# A nanobody against a carboxymuconolactone decarboxylase family protein

Our target was a carboxymuconolactone decarboxylase family protein from Bacteroidota: MKDKPPKRFQQFTEKYPEIAKAYFELGEAVHKAGPLDDRTRALVKIAISGASRQEGGFHAHVRKARMLGISKEEIQHVVLLSLPTLGFPTMMMLLSWVDDVFDKD

Our starting binder was this nanobody: DVQLVESGGGLVQAGGSLRLSCAASGFSLRYYWMYWGRQAPGKGREWVSGIEPGSSDTAYASSVKGRFTISRDNAKNTLYLQMNNLKPEDTALYYCAREDVFKRRSSPIYWGQGTQVTVSS

Computed backbone of the complex, before any changes:
């Protein structure tokens, strides 16, 4: 395997461990705060990461949704729903990020 | 340097259980998306379970849902896969992987040799 892990995030968590810990603990609290099931959460998190243009996070959420058995068509529909709000170039970029997971995994 | 060392595999009868371990060093696994994948002889790799950083949000492939449980122990920096009610089709090399979502075009990457699970009928 030739891929090397990027060190920037690791260096941040090592330099600011209290911030890193607090940030990820917030995520757990948010995860447990409501009644949404795994499939609904996965679809919502695709939309949020897409709207925030977080490519790595978007890929991870699409990969998770696929593992849960959510179809490519369902994931693409989440991206299409963004069009009136995010605009055509952004929506097309997000479709390409869906393809990244399904074509390369 | 990042290392992942898988262990806990072996030969087991159908219906049995195994717990796989993935000891991480060089990073804190609590802050990364972590996965278990497997590769059966002559087949492609498949992801069987994943867990998000900092949360209990987990996912399982349909072929293992209800039988396998992913977990992590942040104090030991170790990822686990509890495998119950094993079937011959679970026979595979199992490996853990890490995904760093701050990398463009991120994907899960494994560094270890994996651990062999063989389920006899």
């Amino acid at each position: 395997m030739k891929d090397k892990p990027p060190k920037r995030f690791q260096q941040f968590t090592e330099k600011y461990p209290e911030i890193a810990k607090a940030y990820f603990e917030l995520g757990e609290a948010v995860h447990k705060a409501g009644p949404l099931d795994d499939r609904t959460r996965a679809l919502v998190k695709i939309a949020i990461s897409g709207a925030s243009r977080q490519e790595g996070g978007f890929h991870a959420h699409v990969r998770k949704a696929r593992m849960l058995g959510i179809s490519k068509e369902e994931i693409q529909h989440v991206v299409l729903l963004s069009l009136p709000t995010l605009g055509f170039p952004t929506m097309m970029m997000l479709l390409s990020w869906v393809d990244d997971v399904f074509d390369k995994d | 340097d990042v290392q992942l060392v898988e262990s806990g595999g072996g030969l087991v009868q159908a219906g049995g259980s195994l717990r796989l371990s993935c000891a991480a060093s060089g990073f804190s696994l609590r802050y990364y998306w972590m996965y278990w994948g497997r590769q059966a002889p002559g087949k492609g790799r498949e992801w069987v379970s994943g867990i998000e950083p900092g949360s209990s949000d987990t996912a399982y492939a349909s072929s293992v849902k209800g039988r396998f449980t992913i977990s992590r122990d942040n104090a030991k920096n170790t990822l686990y896969l509890q495998m119950n009610n094993l079937k011959p089709e679970d026979t595979a090399l199992y490996y853990c992987a890490r995904e760093d979502v701050f990398k463009r075009r991120s994907s899960p990457i494994y560094w270890g040799q994996g651990t062999q699970v063989t389920v006899s009928s």

The site was mostly helical. It ran from the target's aromatic Phe9 and Phe24, past a basic cluster of Arg41, Lys45 and Lys64, to the nonpolar Met67 and Leu68. Residues are numbered sequentially along each chain, without an antibody numbering scheme. Every structure and every effect on binding came from a prediction model's assessment of the interface, and none was measured. Each round was compared with the incumbent, the best design up to that point.

## Round 1: Y32S+K103F

We begin with the binder's Tyr32, which lay against target Phe9, and its Lys103, which only grazed the target. Mutating both left the prediction about level, and the starting design stayed. Ser32 had no stable contact, while Phe103 met target Pro5, Arg8 and Phe9, so one aromatic contact may have made up for another.

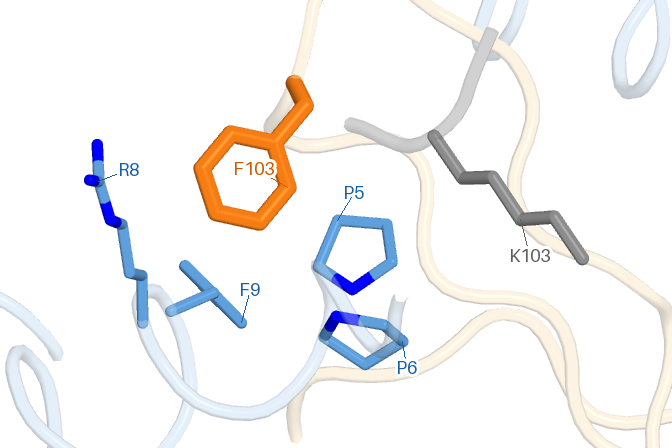
K103F near target Pro5, Pro6, Arg8 and Phe9, with the old binder laid onto the new pose, the old side chain gray, the new one orange and target residues blue. These views use one predicted model apiece and draw its polar contacts as dashes; some don't hold up in repeat predictions, and the text doesn't count them.

## Round 2: G26L+Y31L+R98M

The binder's Gly26 backbone hydrogen-bonded to target Gln10, which binder Arg98 brushed, and binder Tyr31 covered target Phe9, Thr13, Ala20, Lys21 and Phe24. The calculation had no real preference, so the incumbent remained. Leu31 still reached both phenylalanines, which perhaps sufficed, while Leu26 and Met98 made only glancing contact.

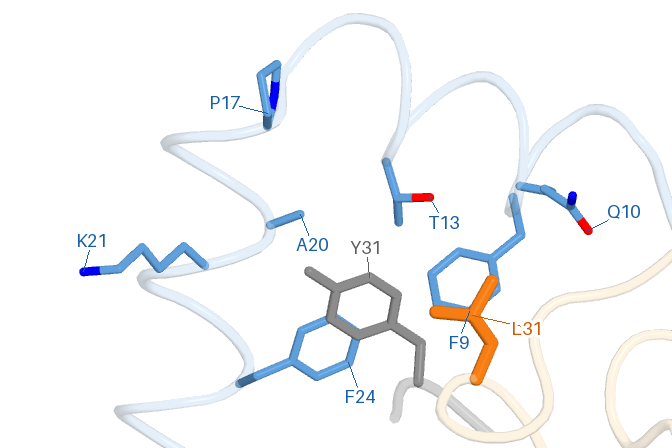
Y31L among target Phe9, Gln10, Thr13, Ala20, Lys21 and Phe24.

## Round 3: D57S

Asp57, in the binder's CDR2, formed salt bridges with target Arg41, Lys45 and Lys64. Serine brought a predicted loss. It kept a contact with target His31 and hydrogen-bonded to Lys64, but a neutral hydroxyl was probably a poor substitute for a carboxylate among three positive charges.

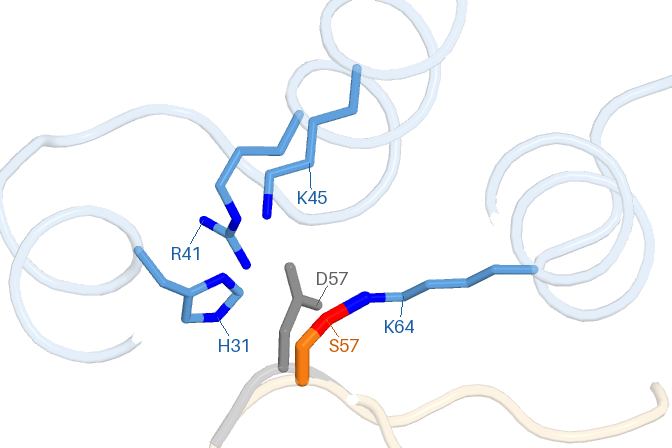
D57S with target His31, Arg41, Lys45 and Lys64.

## Round 4: Y32D+I109V

Binder Tyr32 touched target Phe9, whereas binder Ile109 had no lasting partner. The prediction was essentially unchanged, and neither mutation was kept. Neither new residue held on to the target, suggesting that the Tyr32 contact was dispensable.

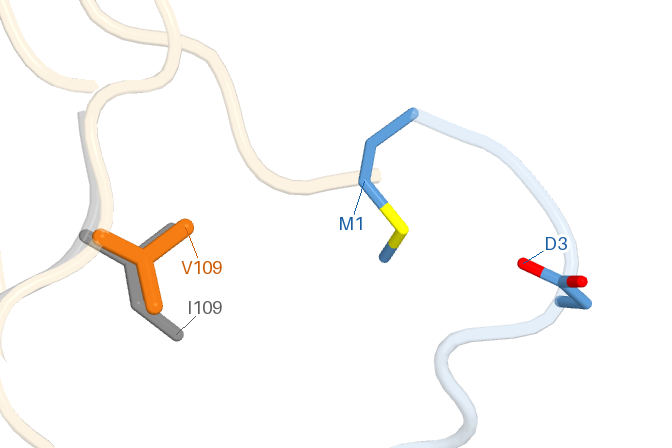
I109V with target Met1 and Asp3.

## Round 5: G50Y

Gly50, in the binder's CDR2, scarcely reached target Met67. Tyrosine there was strongly disfavored by the calculation. The nanobody could no longer be placed reliably, so crowding by the large ring is only a guess.

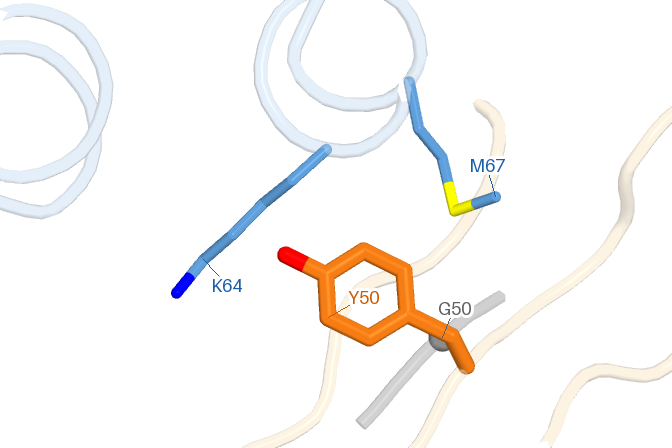
G50Y beside target Lys64 and Met67.

## Round 6: D100Q

Asp100, in the binder's CDR3, skimmed target Phe9. Glutamine made no appreciable predicted difference and was not retained. It settled against Phe9, but binder Ser55 and Ser56 each lost a contact with target Glu28, possibly offsetting any benefit.

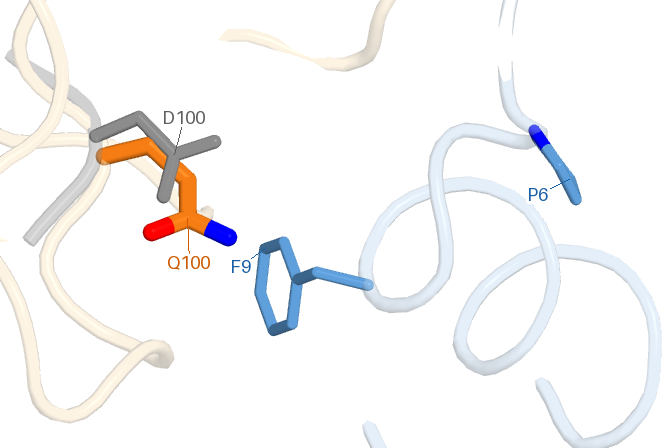
D100Q near target Pro6 and Phe9.

## Round 7: E52R

The binder's Glu52, in CDR2, made salt bridges to target Lys45 and Lys64. Reversing its charge produced a large predicted loss. No trustworthy complex emerged, plausibly because arginine faced two lysines that would repel it.

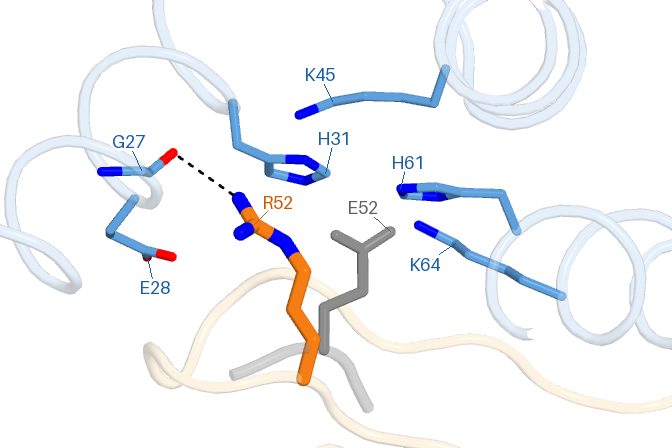
E52R with target Glu28, His31, Lys45, His61 and Lys64.

## Round 8: F102I

Phe102, in the binder's CDR3, rested on target Phe9. The calculation disfavored isoleucine. It made no persistent contact, so hydrophobicity alone seemed insufficient without the reach or flat face of the ring.

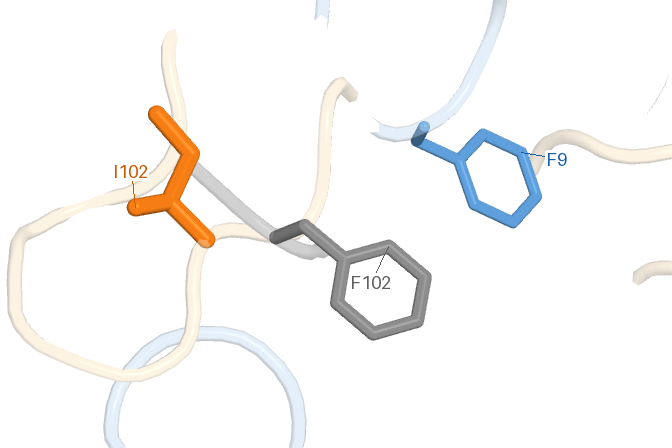
F102I beside target Phe9.

## Round 9: D57S+I109V

Two mutations we have already met came together, at binder Asp57, which bridged the basic cluster, and Ile109, which had no steady contact. The predicted loss was large. Ser57 held only a hydrogen bond to target Lys64, and binder Trp47 left target Met67. The missing charge probably mattered, though the contacts did not clearly explain why this fared worse than D57S alone.

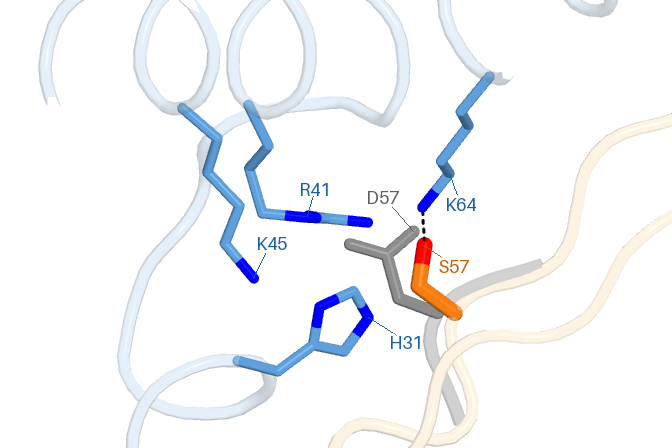
D57S amid target His31, Arg41, Lys45 and Lys64.

## Round 10: E52Y+D100L+F102Y

Binder Glu52 paired with the two target lysines, while binder Asp100 grazed target Phe9 and Phe102 leaned on it. This combination was heavily disfavored by the calculation, and its binding geometry was uncertain. Losing the acid at 52 was a likely cause, although the three effects could not be separated.

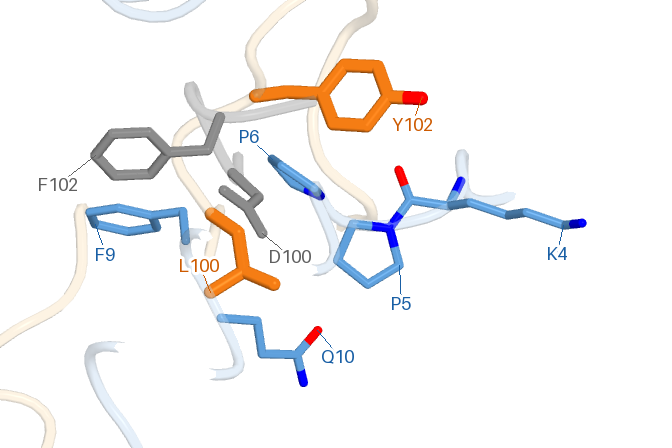
F102Y and D100L near target Lys4, Pro5, Pro6, Phe9 and Gln10.

## Round 11: S55T

Ser55, in the binder's CDR2, sat against target Glu28. Threonine gave a predicted gain, and this design became the incumbent. Thr55 lay against target His31, and the binder's framework Trp47 picked up a hydrogen bond to target Asp105. The extra methyl group may have seated the loop better.

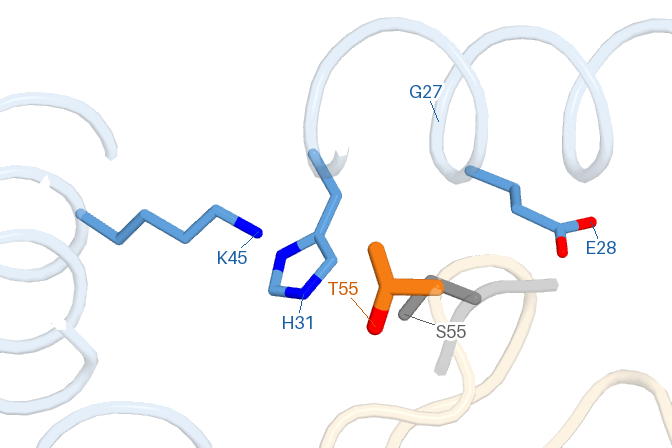
S55T with target Gly27, Glu28, His31 and Lys45.

## Round 12: Y31F+G50Y+D57T

In the new incumbent, Tyr31 covered the target's aromatic patch, Gly50 brushed target Met67, and Asp57 bridged target Arg41 and Lys64. A large predicted loss followed. Phe31 kept the patch, and this time Tyr50 found room against Lys64 and Met67. However, Thr57 made no salt bridges and binder Glu52 lost target Lys45, so added packing apparently could not repay lost charge pairing.

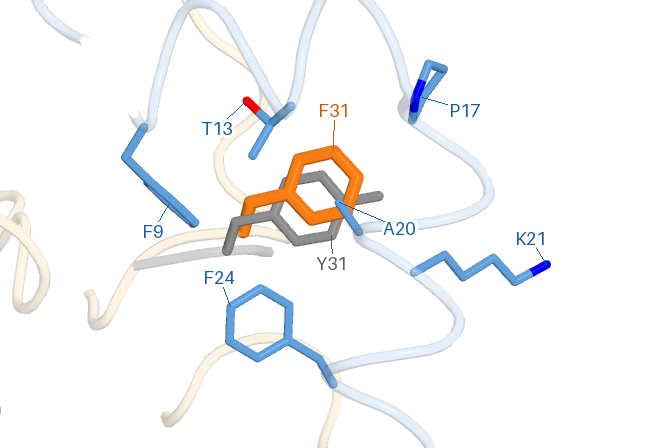
Y31F among target Phe9, Thr13, Pro17, Ala20, Lys21 and Phe24.

## Round 13: E52D

Here binder Glu52, still paired with target Lys45 and Lys64, was shortened by one methylene with its charge intact. The calculation strongly disfavored it and found no dependable pose. This suggested that the position needed glutamate's reach as well as its charge.

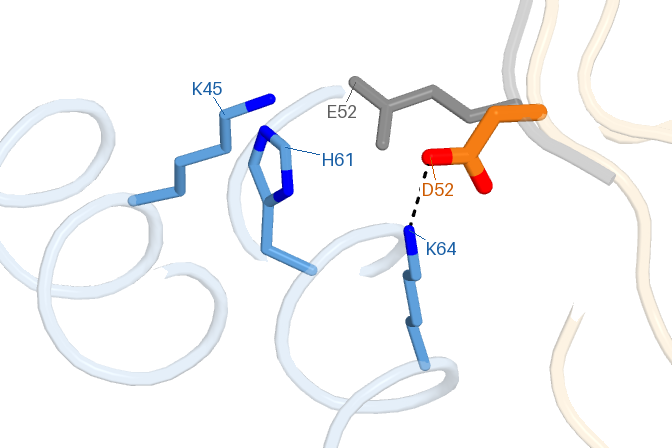
E52D with target Lys45, His61 and Lys64.

## Round 14: P53F+D57W+A59L

Three binder CDR2 residues grew: Pro53, by target Phe24; Asp57, at the basic cluster; and Ala59, on target Met67 and Leu68. The result was a large predicted loss. With no reliable complex to inspect, we can only suspect the added bulk, the missing acid or both.

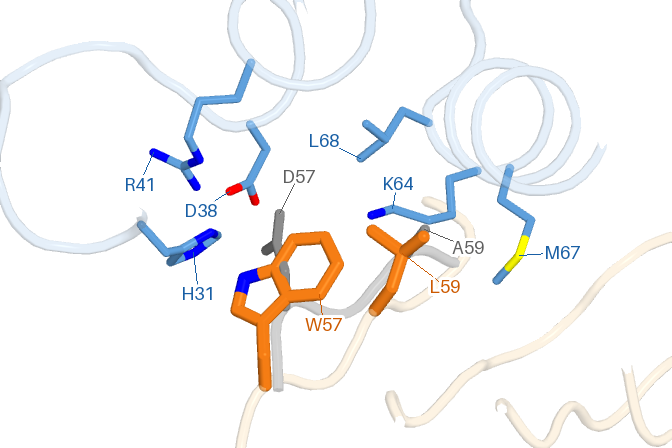
D57W and A59L near target His31, Asp38, Arg41, Lys64, Met67 and Leu68.

## Round 15: G50V+K103G

Binder Gly50 hardly touched target Met67, and binder Lys103 had no stable partner. The calculation favored the pair, and both joined S55T in the incumbent. Val50 nestled against target Lys64 and Met67, Gly103 grazed target Pro6, and binder Tyr35 gained a hydrogen bond to target Arg63. Valine may have filled a space that suited tyrosine poorly, but neither mutation was tested alone.

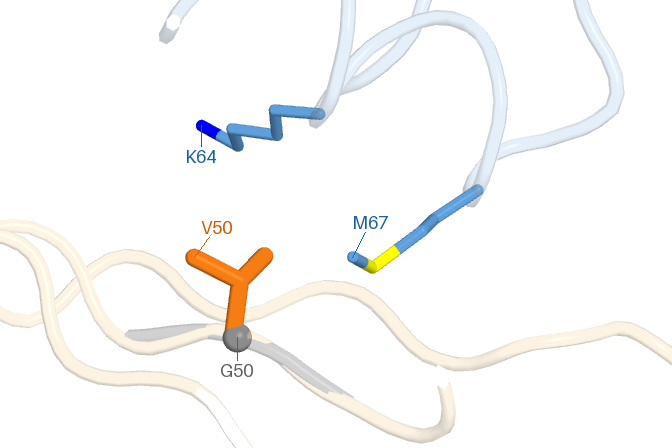
G50V beside target Lys64 and Met67.

## Round 16: V101W+S106P+P108K

In the binder's CDR3, Val101 lay on target Gly56 and Gly57, Ser106 hydrogen-bonded to target Glu55, and Pro108 by then had no steady contact. These mutations earned a predicted gain, and all three were carried forward. Trp101 reached target Phe9 and Phe24 and made a backbone hydrogen bond with Gly57. Pro106 rested on Glu55, while Lys108 stayed free. The broad indole plausibly tied the loop to the aromatic patch, though this round alone could not assign credit.

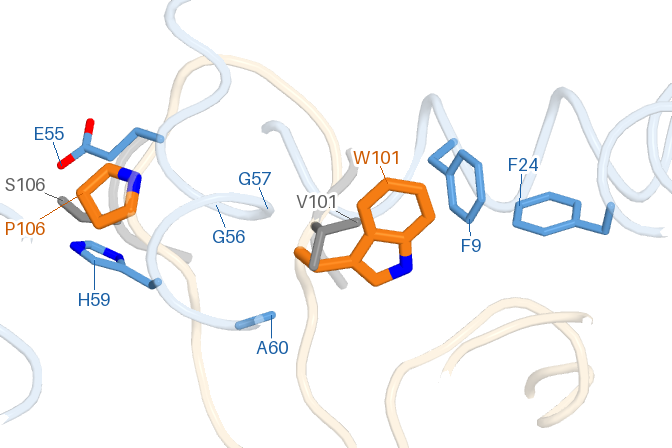
V101W and S106P with target Phe9, Phe24, Glu55, Gly56 and Gly57.

## Round 17: W33M+P106S

Trp33, in the binder's CDR1, spanned target Ala60, His61 and Lys64, and binder Pro106 touched target Glu55. Replacing them caused a large predicted loss. Ser106 still met Glu55, but Met33 kept only Ala60. Binder Ser56 also lost its hydrogen bonds to target Glu28, and binder Asp57 its bridge to target Lys45. The missing indole seemed the likelier cause, though it was not isolated.

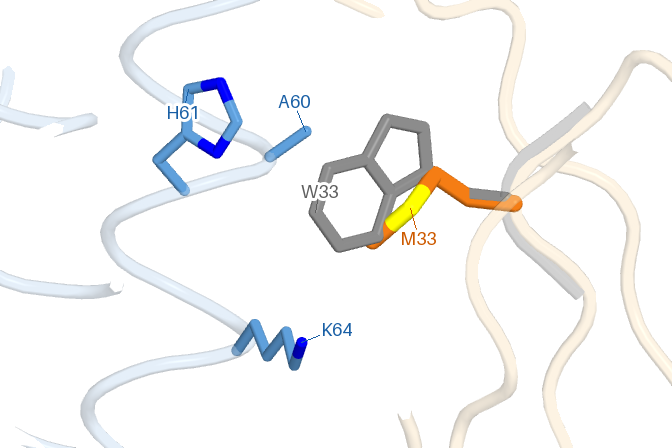
W33M against target Ala60, His61 and Lys64.

## Round 18: W101V

Binder Trp101, which touched target Phe9, Phe24 and Gly57, went back to valine. The reversal was disfavored by the calculation. Valine reached only target Gly56 and Gly57 and lacked the backbone hydrogen bond. As a single mutation, it showed that Trp101 itself contributed to the prediction, probably through those extra contacts.

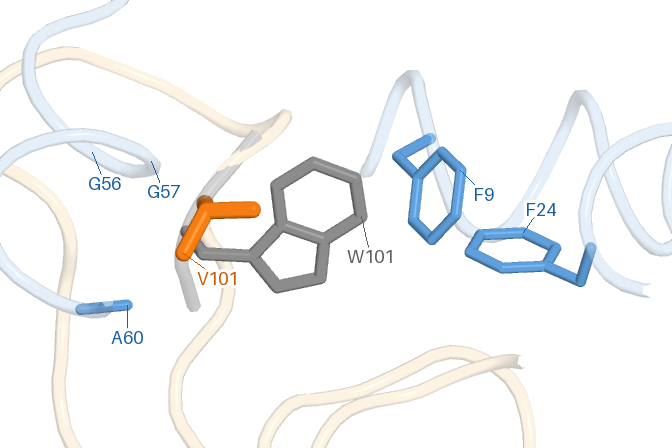
W101V with target Phe9, Phe24, Gly56, Gly57 and Ala60.

## The final design: G50V+S55T+V101W+K103G+S106P+P108K

The best design overall came from round 16: DVQLVESGGGLVQAGGSLRLSCAASGFSLRYYWMYWGRQAPGKGREWVSVIEPGTSDTAYASSVKGRFTISRDNAKNTLYLQMNNLKPEDTALYYCAREDWFGRRPSKIYWGQGTQVTVSS

It showed a large predicted gain over the start, with a confidently modelled interface.

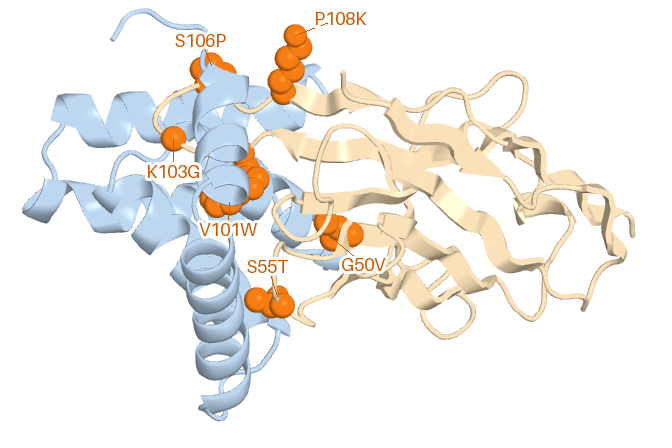
The whole final complex, with the target pale blue, the binder pale orange and the side chains that differ from the start as orange spheres.

## What this target wanted from a binder

Above all, the predictions favored two binder acids facing the target's basic cluster: glutamate at 52, where even aspartate was disfavored, and aspartate at 57. They also favored aromatic rings, with binder Trp101 across target Phe9 and Phe24, binder Phe102 on Phe9 and, less directly shown, binder Trp33 on target Ala60, His61 and Lys64. Compact branched residues suited CDR2, namely threonine at 55 and probably valine at 50.

Binder positions 31, 32 and 100 appeared more tolerant. The changes to avoid, by these predictions, were removing either acid, replacing the rings at 33, 101 or 102 with aliphatic side chains, and putting bulky aromatics into CDR2.